Shaping a minibinder for a DUF5082 protein

The starting design is a helical minibinder of 88 residues, and it has no reliably predicted position on its target, a DUF5082 domain-containing protein from Pseudobutyrivibrio. Every structure and outcome here is computed rather than measured, with each effect reflecting how a structure prediction rates the interface.

Starting binder: MDKDRYRRLLRIFAEVRREAEAESDPEALREVRRAFDQAEDLFRRLYPRLKEFFDSDDGGEDAYTFFRLLVELYIAIHRLFSQAARDD

Target, possibly a single domain of the protein: MGDISSLQREIYRLEDEIRELQKEKEVGEDFIDEVNRGVSHNDEEFDRRYSLATGMGEKRGRATFAEKLMSRMQNNYGQIKRQQIAESANNMLNKAFNRIYEIEDAIANKRQQISNLENEIARIIAAQEEERRRHEACC

Predicted structure:
């Protein structure tokens, strides 16, 4: 013993570590939400500007001009740049998902360690009770 | 290192924003301000989480790349609208 007090202190330490990992996981989940929201918002703003280009052409009587502007937005910036932004966001998201997976695995391992320590404490208590019963039987 | 990259990115944002606003007519100016306000707001929301969640420069590099691409997209769209206005 060392024994029961030491084991209980280790359980408390592991529980503290789990709480810190849970906080880190929540930050990662918020990060993922903000990246997804940013990409969605960027797509919405692109679409809004595309609509403005249409309106500028109609207002100025320049339908062919508006068609050229919209075509360049779709071909050069709508497909290429939005795809590059999505790929960069996916790289960030993949790293965040991998880190969250590592955190979840670490939490599961620490919970298993706690279970093992709780079982050890139970074994020690059972051994102490058996010794007490033997002593009483002598008396 | 992330703090230095963050400050450098903010300086780049400020310089590009000043140039874009100076080049814009009144209708384009509103869209330029809206775009940069949105990019700065998203960047401001992501940076604290990036700092707390990623321990390595790899996370910082990916975030820097993402924000740079967003700024480049908004600049490219602004230039496209400006070119269209001049040709008109």
């Amino acid at each position: 013993m060392g024994d029961i007090s030491s084991l209980q202190r280790e359980i408390y330490r592991l529980e503290d570590e789990i709480r810190e990992l849970q906080k880190e996981k929540e930050v990662g989940e918020d990060f993922i939400d903000e990246v997804n929201r940013g990409v969605s918002h960027n797509d919405e703003e692109f679409d809004r500007r595309y609509s403005l280009a249409t309106g500028m052409g109609e207002k100025r009587g320049r339908a062919t001009f508006a068609e050229k502007l919209m075509s360049r937005m779709q071909n050069n910036y709508g497909q290429i740049k939005r795809q590059q932004i999505a790929e960069s966001a996916n790289n960030m998201l993949n790293k965040a998902f991998n880190r969250i997976y590592e955190i979840e695995d670490a939490i599961a391992n620490k919970r298993q360690q706690i279970s093992n320590l709780e079982n050890e404490i139970a074994r020690i208590i059972a051994a102490q009770e058996e010794e007490r019963r033997r002593h009483e039987a002598c008396c | 290192m992330d703090k230095d990259r963050y400050r450098r990115l903010l300086r780049i944002f400020a310089e590009v924003r000043r140039e874009a606003e100076a080049e814009s007519d009144p209708e384009a100016l509103r869209e330029v301000r809206r775009a940069f306000d949105q990019a700065e707001d998203l960047f401001r929301r992501l940076y604290p989480r990036l700092k707390e969640f990623f321990d390595s420069d790899d996370g910082g590099e990916d975030a820097y790349t993402f924000f740079r691409l967003l700024v480049e997209l908004y600049i490219a769209i602004h230039r496209l609208f400006s070119q269209a206005a001049r040709d008109d």

Each step makes one or more swaps in the parent sequence, the best binder so far, and is compared with it. Residues belong to the binder unless identified as the target's.

Step 1. Problem: What do L50Y in helix 2 and E72L in helix 3 do? Solution: The pair is disfavored by the calculation. One swap adds an aromatic ring and the other replaces a charge with a hydrophobic group. Neither design can be placed reliably, so no contacts explain the difference. The starting design remains the parent sequence.

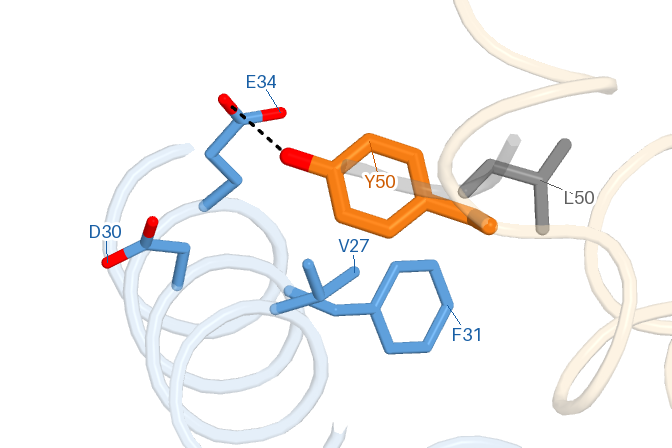
L50Y near target V27, D30, F31 and E34, with the old side chain in gray, the new one in orange and target residues in blue. The close-ups each come from a single predicted structure, whose polar contacts are dashed; the discussion ignores those that don't recur across predictions.

Step 2. Problem: How do L69A and Y74I, both in helix 3, fare? Solution: They are predicted to strengthen binding greatly. The binder now takes a definite position, with A69 against target I85 and I74 making no consistent target contact. Smaller side chains may let the helix settle against the target, though neither swap can be credited alone. Both enter the parent sequence.

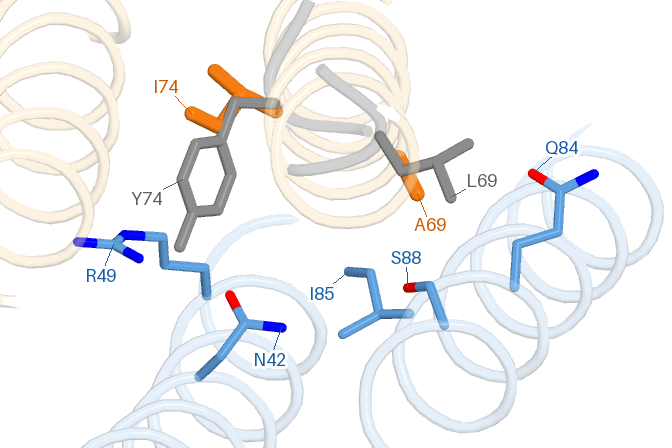
L69A and Y74I with target N42, R49, Q84, I85 and S88.

Step 3. Problem: What follows from R49F in helix 2 and R86E in helix 3? Solution: The predicted effect is strongly negative. Binder R49 lies against target D30 and F31, while R86 has no regular partner, and the variant loses its defined placement. Arginine's long stem and charged tip may suit this mixed acidic and aromatic patch better than phenylalanine does, but the charge reversal at 86 could also matter. Neither is kept.

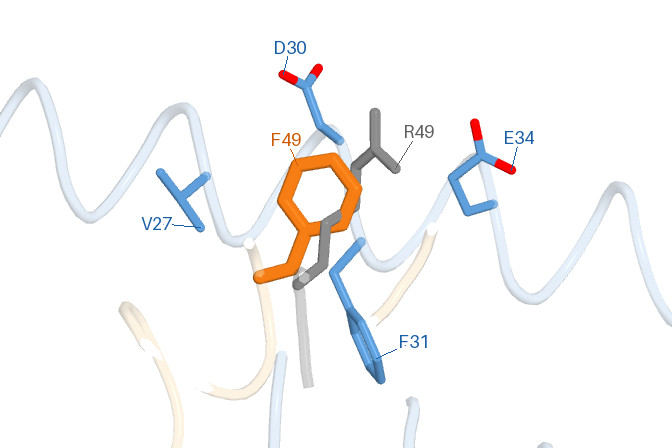
R49F beside target V27, D30, F31 and E34.

Step 4. Problem: What happens when helix 3 takes D58L and E72Q? Solution: The calculation strongly disfavors them. In the parent sequence, the backbone of D58 hydrogen bonds to target K95, and E72 forms a salt bridge with target K81. The variant's position is uncertain, plausibly because it loses two negative charges near these lysines. The parent sequence stands.

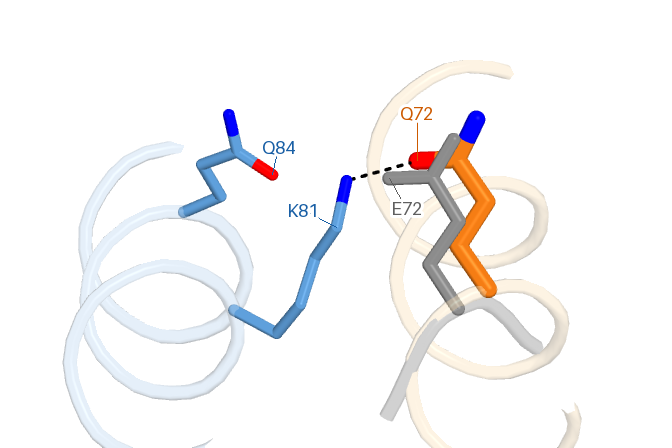
E72Q with target K81 and Q84.

Step 5. Problem: What is the effect of R45Y and F53Y in helix 2 with D62Y in helix 3? Solution: Binding is predicted to weaken sharply. The swaps remove salt bridges from R45 to target E34 and from D62 to target K95. They also add a hydroxyl to F53, which nestles among target E24, G28, A96 and R99, perhaps with little room to spare. Any of these could explain why no reliable placement remains, and all are dropped.

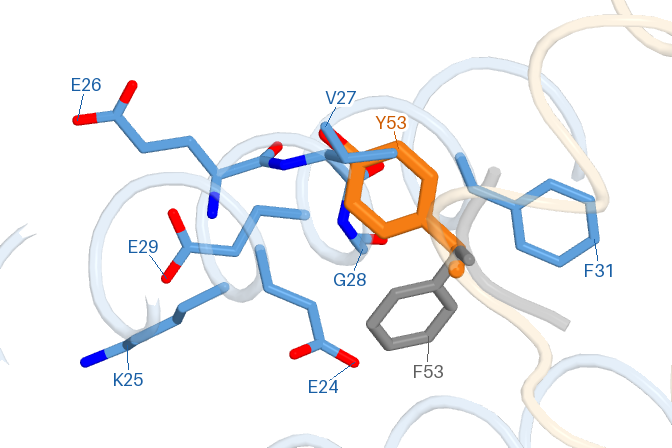
F53Y, overlaid on the earlier design's pose, near target E24, V27, G28 and F31.

Step 6. Problem: How does Q38H in helix 2 combine with L80F in helix 3? Solution: The pair is heavily disfavored by the calculation. Q38 only grazes target H41 and E45, and L80 has no lasting target contact, yet the variant cannot be positioned with confidence. Such sparse contacts do not explain so large a change. Both swaps are set aside.

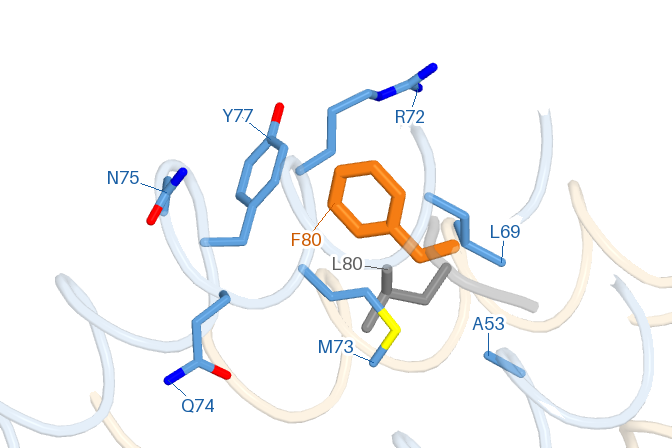
L80F with target A53, L69, R72, M73 and Y77.

Step 7. Problem: What does L80F do alone? Solution: Its predicted effect is negative. The larger ring reaches target Y50, A53 and Q74, but D88 loses its salt bridge to target R62. Making room for phenylalanine may shift the end of the binder, so added packing need not be a gain. The milder loss here also suggests that Q38H contributes to the result in step 6. L80 stays.

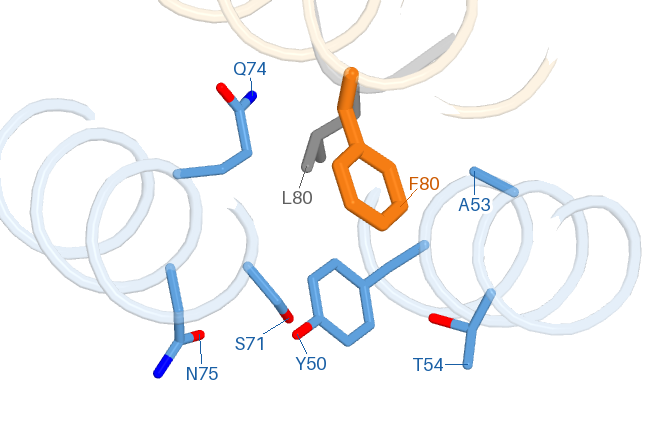
L80F with target Y50, A53, T54 and Q74.

Step 8. Problem: What comes of the neighboring helix 3 swaps E72S and L73T? Solution: They are predicted to weaken binding. At 72, a salt bridge to target K81 becomes a hydrogen bond. Position 73 keeps target K81 but trades target I85 for target Y77. Elsewhere, I77 gains contact with target Y77 as A76 loses it, and E52 leaves target V27. The lost charge pairing is one plausible cost, and neither swap is retained.

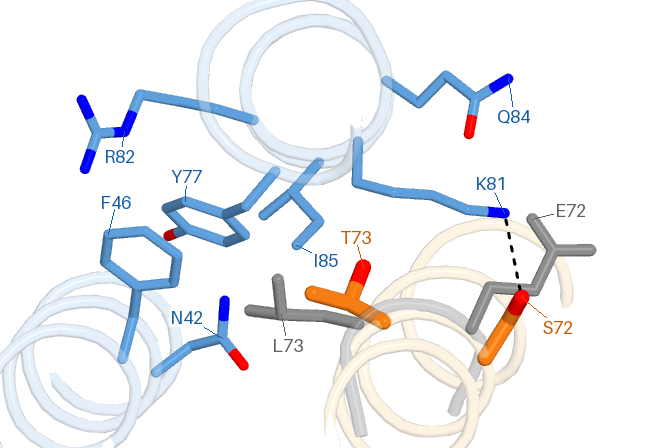
L73T and E72S near target Y77, K81 and I85.

Step 9. Problem: How does the design respond to R45E and L50M in helix 2? Solution: The predicted effect is large and negative. R45 pairs with target E34 and L50 rests on target F31, whereas the variant has no dependable position. Glutamate at 45 would probably repel target E34, although flexible methionine may also fit less well at 50. The parent sequence is unchanged.

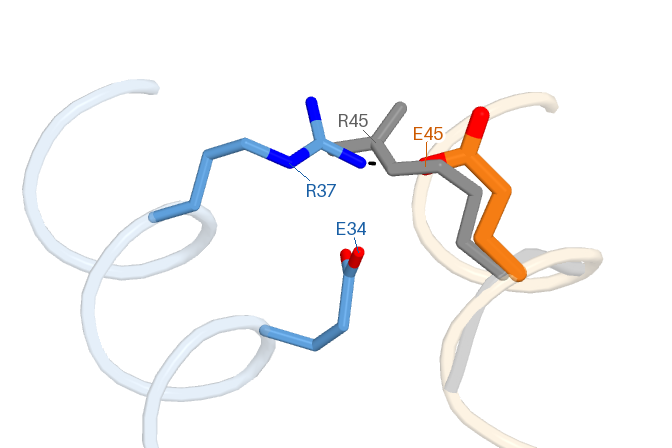
R45E beside target E34 and R37.

Step 10. Problem: What about F54L in a loop and L73V in helix 3? Solution: The calculation disfavors this pair. Leucine at 54 keeps target F31 and K95 but no longer reaches target A96. Valine at 73 still meets target K81 and I85, while its neighbor E72 loses packing against that lysine. The smaller side chains probably fill the interface less completely, and neither is adopted.

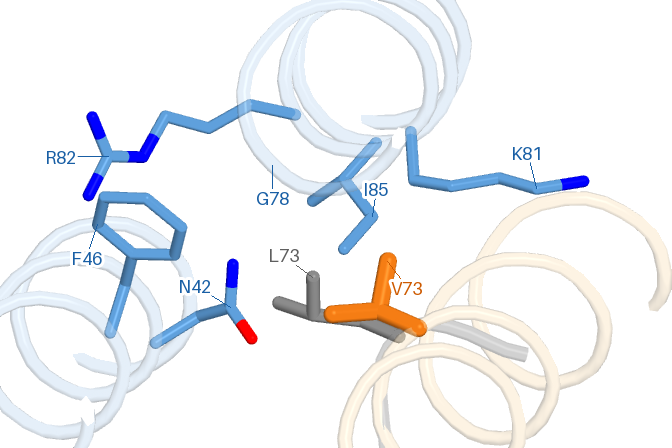
L73V among target N42, F46, K81 and I85.

Step 11. Problem: Where do R45H in helix 2 and A85D in helix 3 lead? Solution: They are predicted to weaken binding greatly. A85 has no stable target contact, but R45 has its bridge to target E34, which a shorter, mostly neutral histidine is unlikely to preserve. As with tyrosine and glutamate at 45, the placement becomes uncertain. That pattern points to a need for arginine, though each case includes other swaps. Both are discarded.

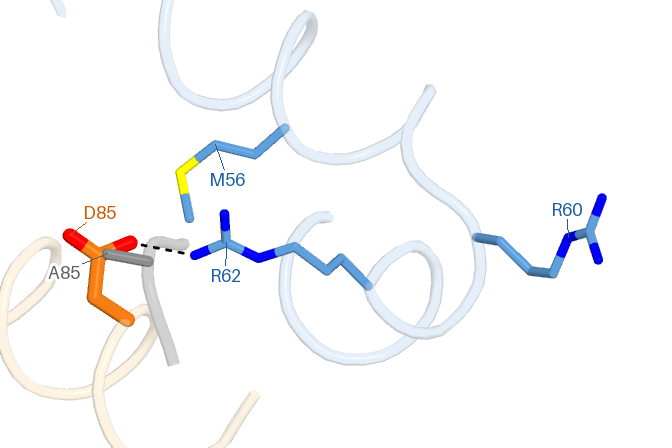
A85D near target M56, R60 and R62.

Step 12. Problem: What does E31D in helix 2 change? Solution: This swap is favored by the calculation. Aspartate keeps the salt bridge to target R48 and gives up glutamate's contact with target L52, while F53 gains target V27. Holding the same charge on a shorter side chain may let the helix sit better along its length. E31D joins the parent sequence.

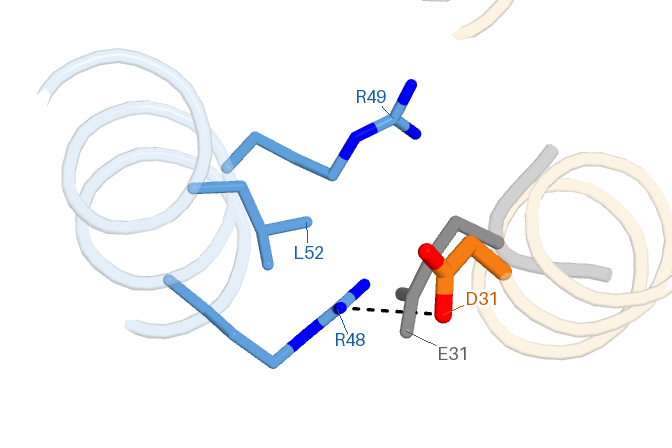
E31D with target R48, R49 and L52.

Step 13. Problem: How do Q38M in helix 2 and L70F in helix 3 perform? Solution: The predicted effect is strongly negative. Q38 now hydrogen bonds to target H41 and E45, and L70 fits against target N42 and I85. Methionine cannot replace those polar bonds, and phenylalanine may crowd the leucine's site. Either could account for the variant's unresolved position, and neither goes forward.

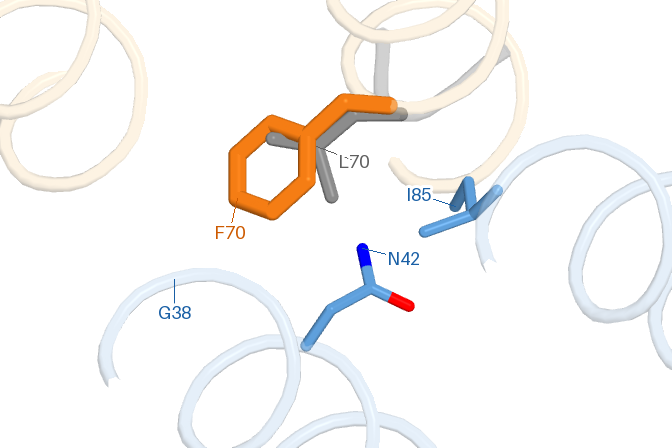
L70F beside target G38, N42 and I85.

Step 14. Problem: What results from V32F in helix 2 and F81Y in helix 3? Solution: The predicted effect is roughly neutral. Either side chain at 32 merely brushes target R49. F81 contacts target R49, L52, M56, L69 and M73, of which tyrosine keeps only L52 and M56. A new backbone hydrogen bond between I74 and target R49 may offset that loss. The parent sequence stays as it is.

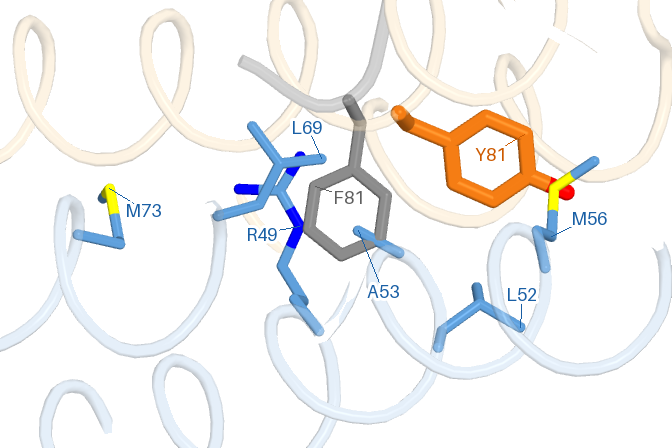
F81Y among target R49, L52, M56, L69 and M73.

Step 15. Problem: What does the charge reversal R34D in helix 2 do? Solution: It is predicted to weaken binding. R34 sits close to the like charge of target R48, but aspartate forms no salt bridge there, or any other persistent target contact. L73 also gains contact with target I85, so the contacts leave the loss unexplained. Removing an apparent repulsion does not guarantee improvement, and R34 stays.

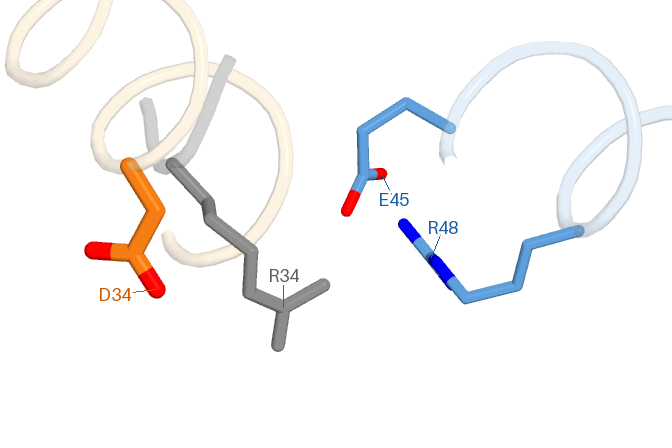
R34D near target E45 and R48.

Step 16. Problem: What happens with L73Q, I77T and F81L along one face of helix 3? Solution: Together they are favored by the calculation. L73 lies against target Y77 and K81, whereas glutamine meets target F46 and K81 and hydrogen bonds to target N42. Threonine at 77 keeps target F46 and M73 and turns packing against target R49 into a hydrogen bond. Leucine at 81 keeps target R49 and L52, exchanging target M56, L69 and M73 for target A53.

Elsewhere, E27 reaches target L52 and A84 reaches target L69, though D31 approaches the like charge of target E45. The new hydrogen bonds may suit this partly polar surface, but the contributions cannot be separated. All three swaps enter the parent sequence.

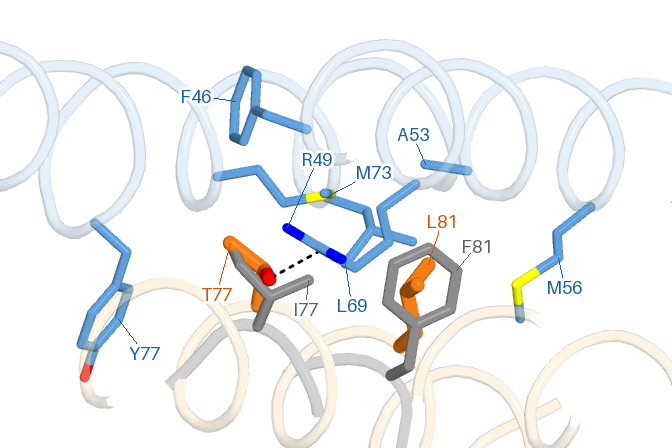
F81L and I77T with target F46, R49, A53, M56 and M73.

Step 17. Problem: What do A28L in helix 2 and G59V in helix 3 bring? Solution: The predicted effect is positive. Leucine at 28 reaches target M56, where alanine has no regular contact, and valine at 59 rests against target M92 and K95, which glycine only skims. F53 adds target I103 and L81 adds target M56, while E72 loses packing against target K81. Both swaps plausibly fill gaps beside methionines, although neither is tested alone. Both are kept.

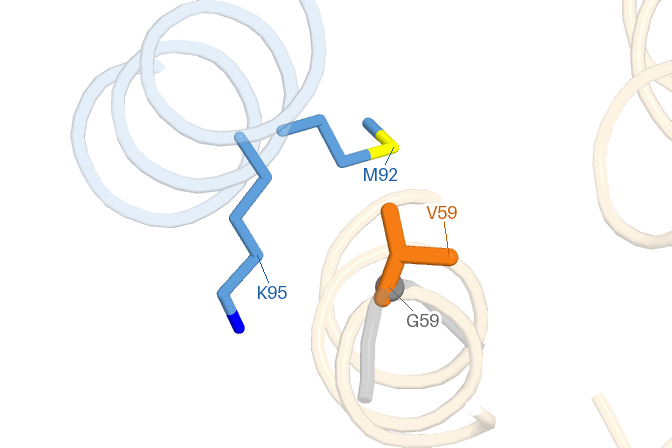
G59V beside target M92 and K95.

The best design overall comes from step 17 and carries A28L, E31D, G59V, L69A, L73Q, Y74I, I77T and F81L. The calculation favors it far above the start and places it on the target with confidence.

Final binder: MDKDRYRRLLRIFAEVRREAEAESDPELLRDVRRAFDQAEDLFRRLYPRLKEFFDSDDVGEDAYTFFRALVEQIIATHRLLSQAARDD

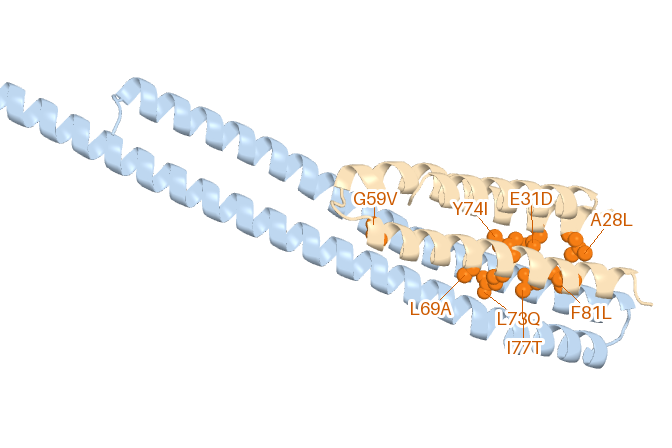
The final complex, with the target in pale blue, the binder in pale orange and side chains that differ from the start as orange spheres.

Against this target, the predictions favor a long hydrophobic contact surface built from binder helices 2 and 3. L46, L50 and F54 gather around target F31, F53 lies between target V27 and A96, and V59, F66 and L70 cover the stretch containing target M92 and I85. Farther along, L28, L80 and L81 meet the patch containing target M56 and M73. The favored set has phenylalanines at 53 and 54, aliphatic side chains at 28, 59 and 81, and a small residue at 69, though this evidence comes from combined swaps.

Around that core, the predictions favor matched charges: R45 with target E34, D58 and D62 with target K95, E72 with target K81, E27 with target K59, and D88 with target R62. A short acid is preferred at 31, where it finally pairs with target R49. Neutral polar Q38, Q73 and T77 supply hydrogen bonds to target E45, N42 and R49, respectively.

The calculations argue directly against phenylalanine at 80 and aspartate at 34. With less certainty about the individual swaps, they also discourage replacing R45 or Q38, removing the acids that face target lysines, and placing aromatic rings at binder positions 49 or 70.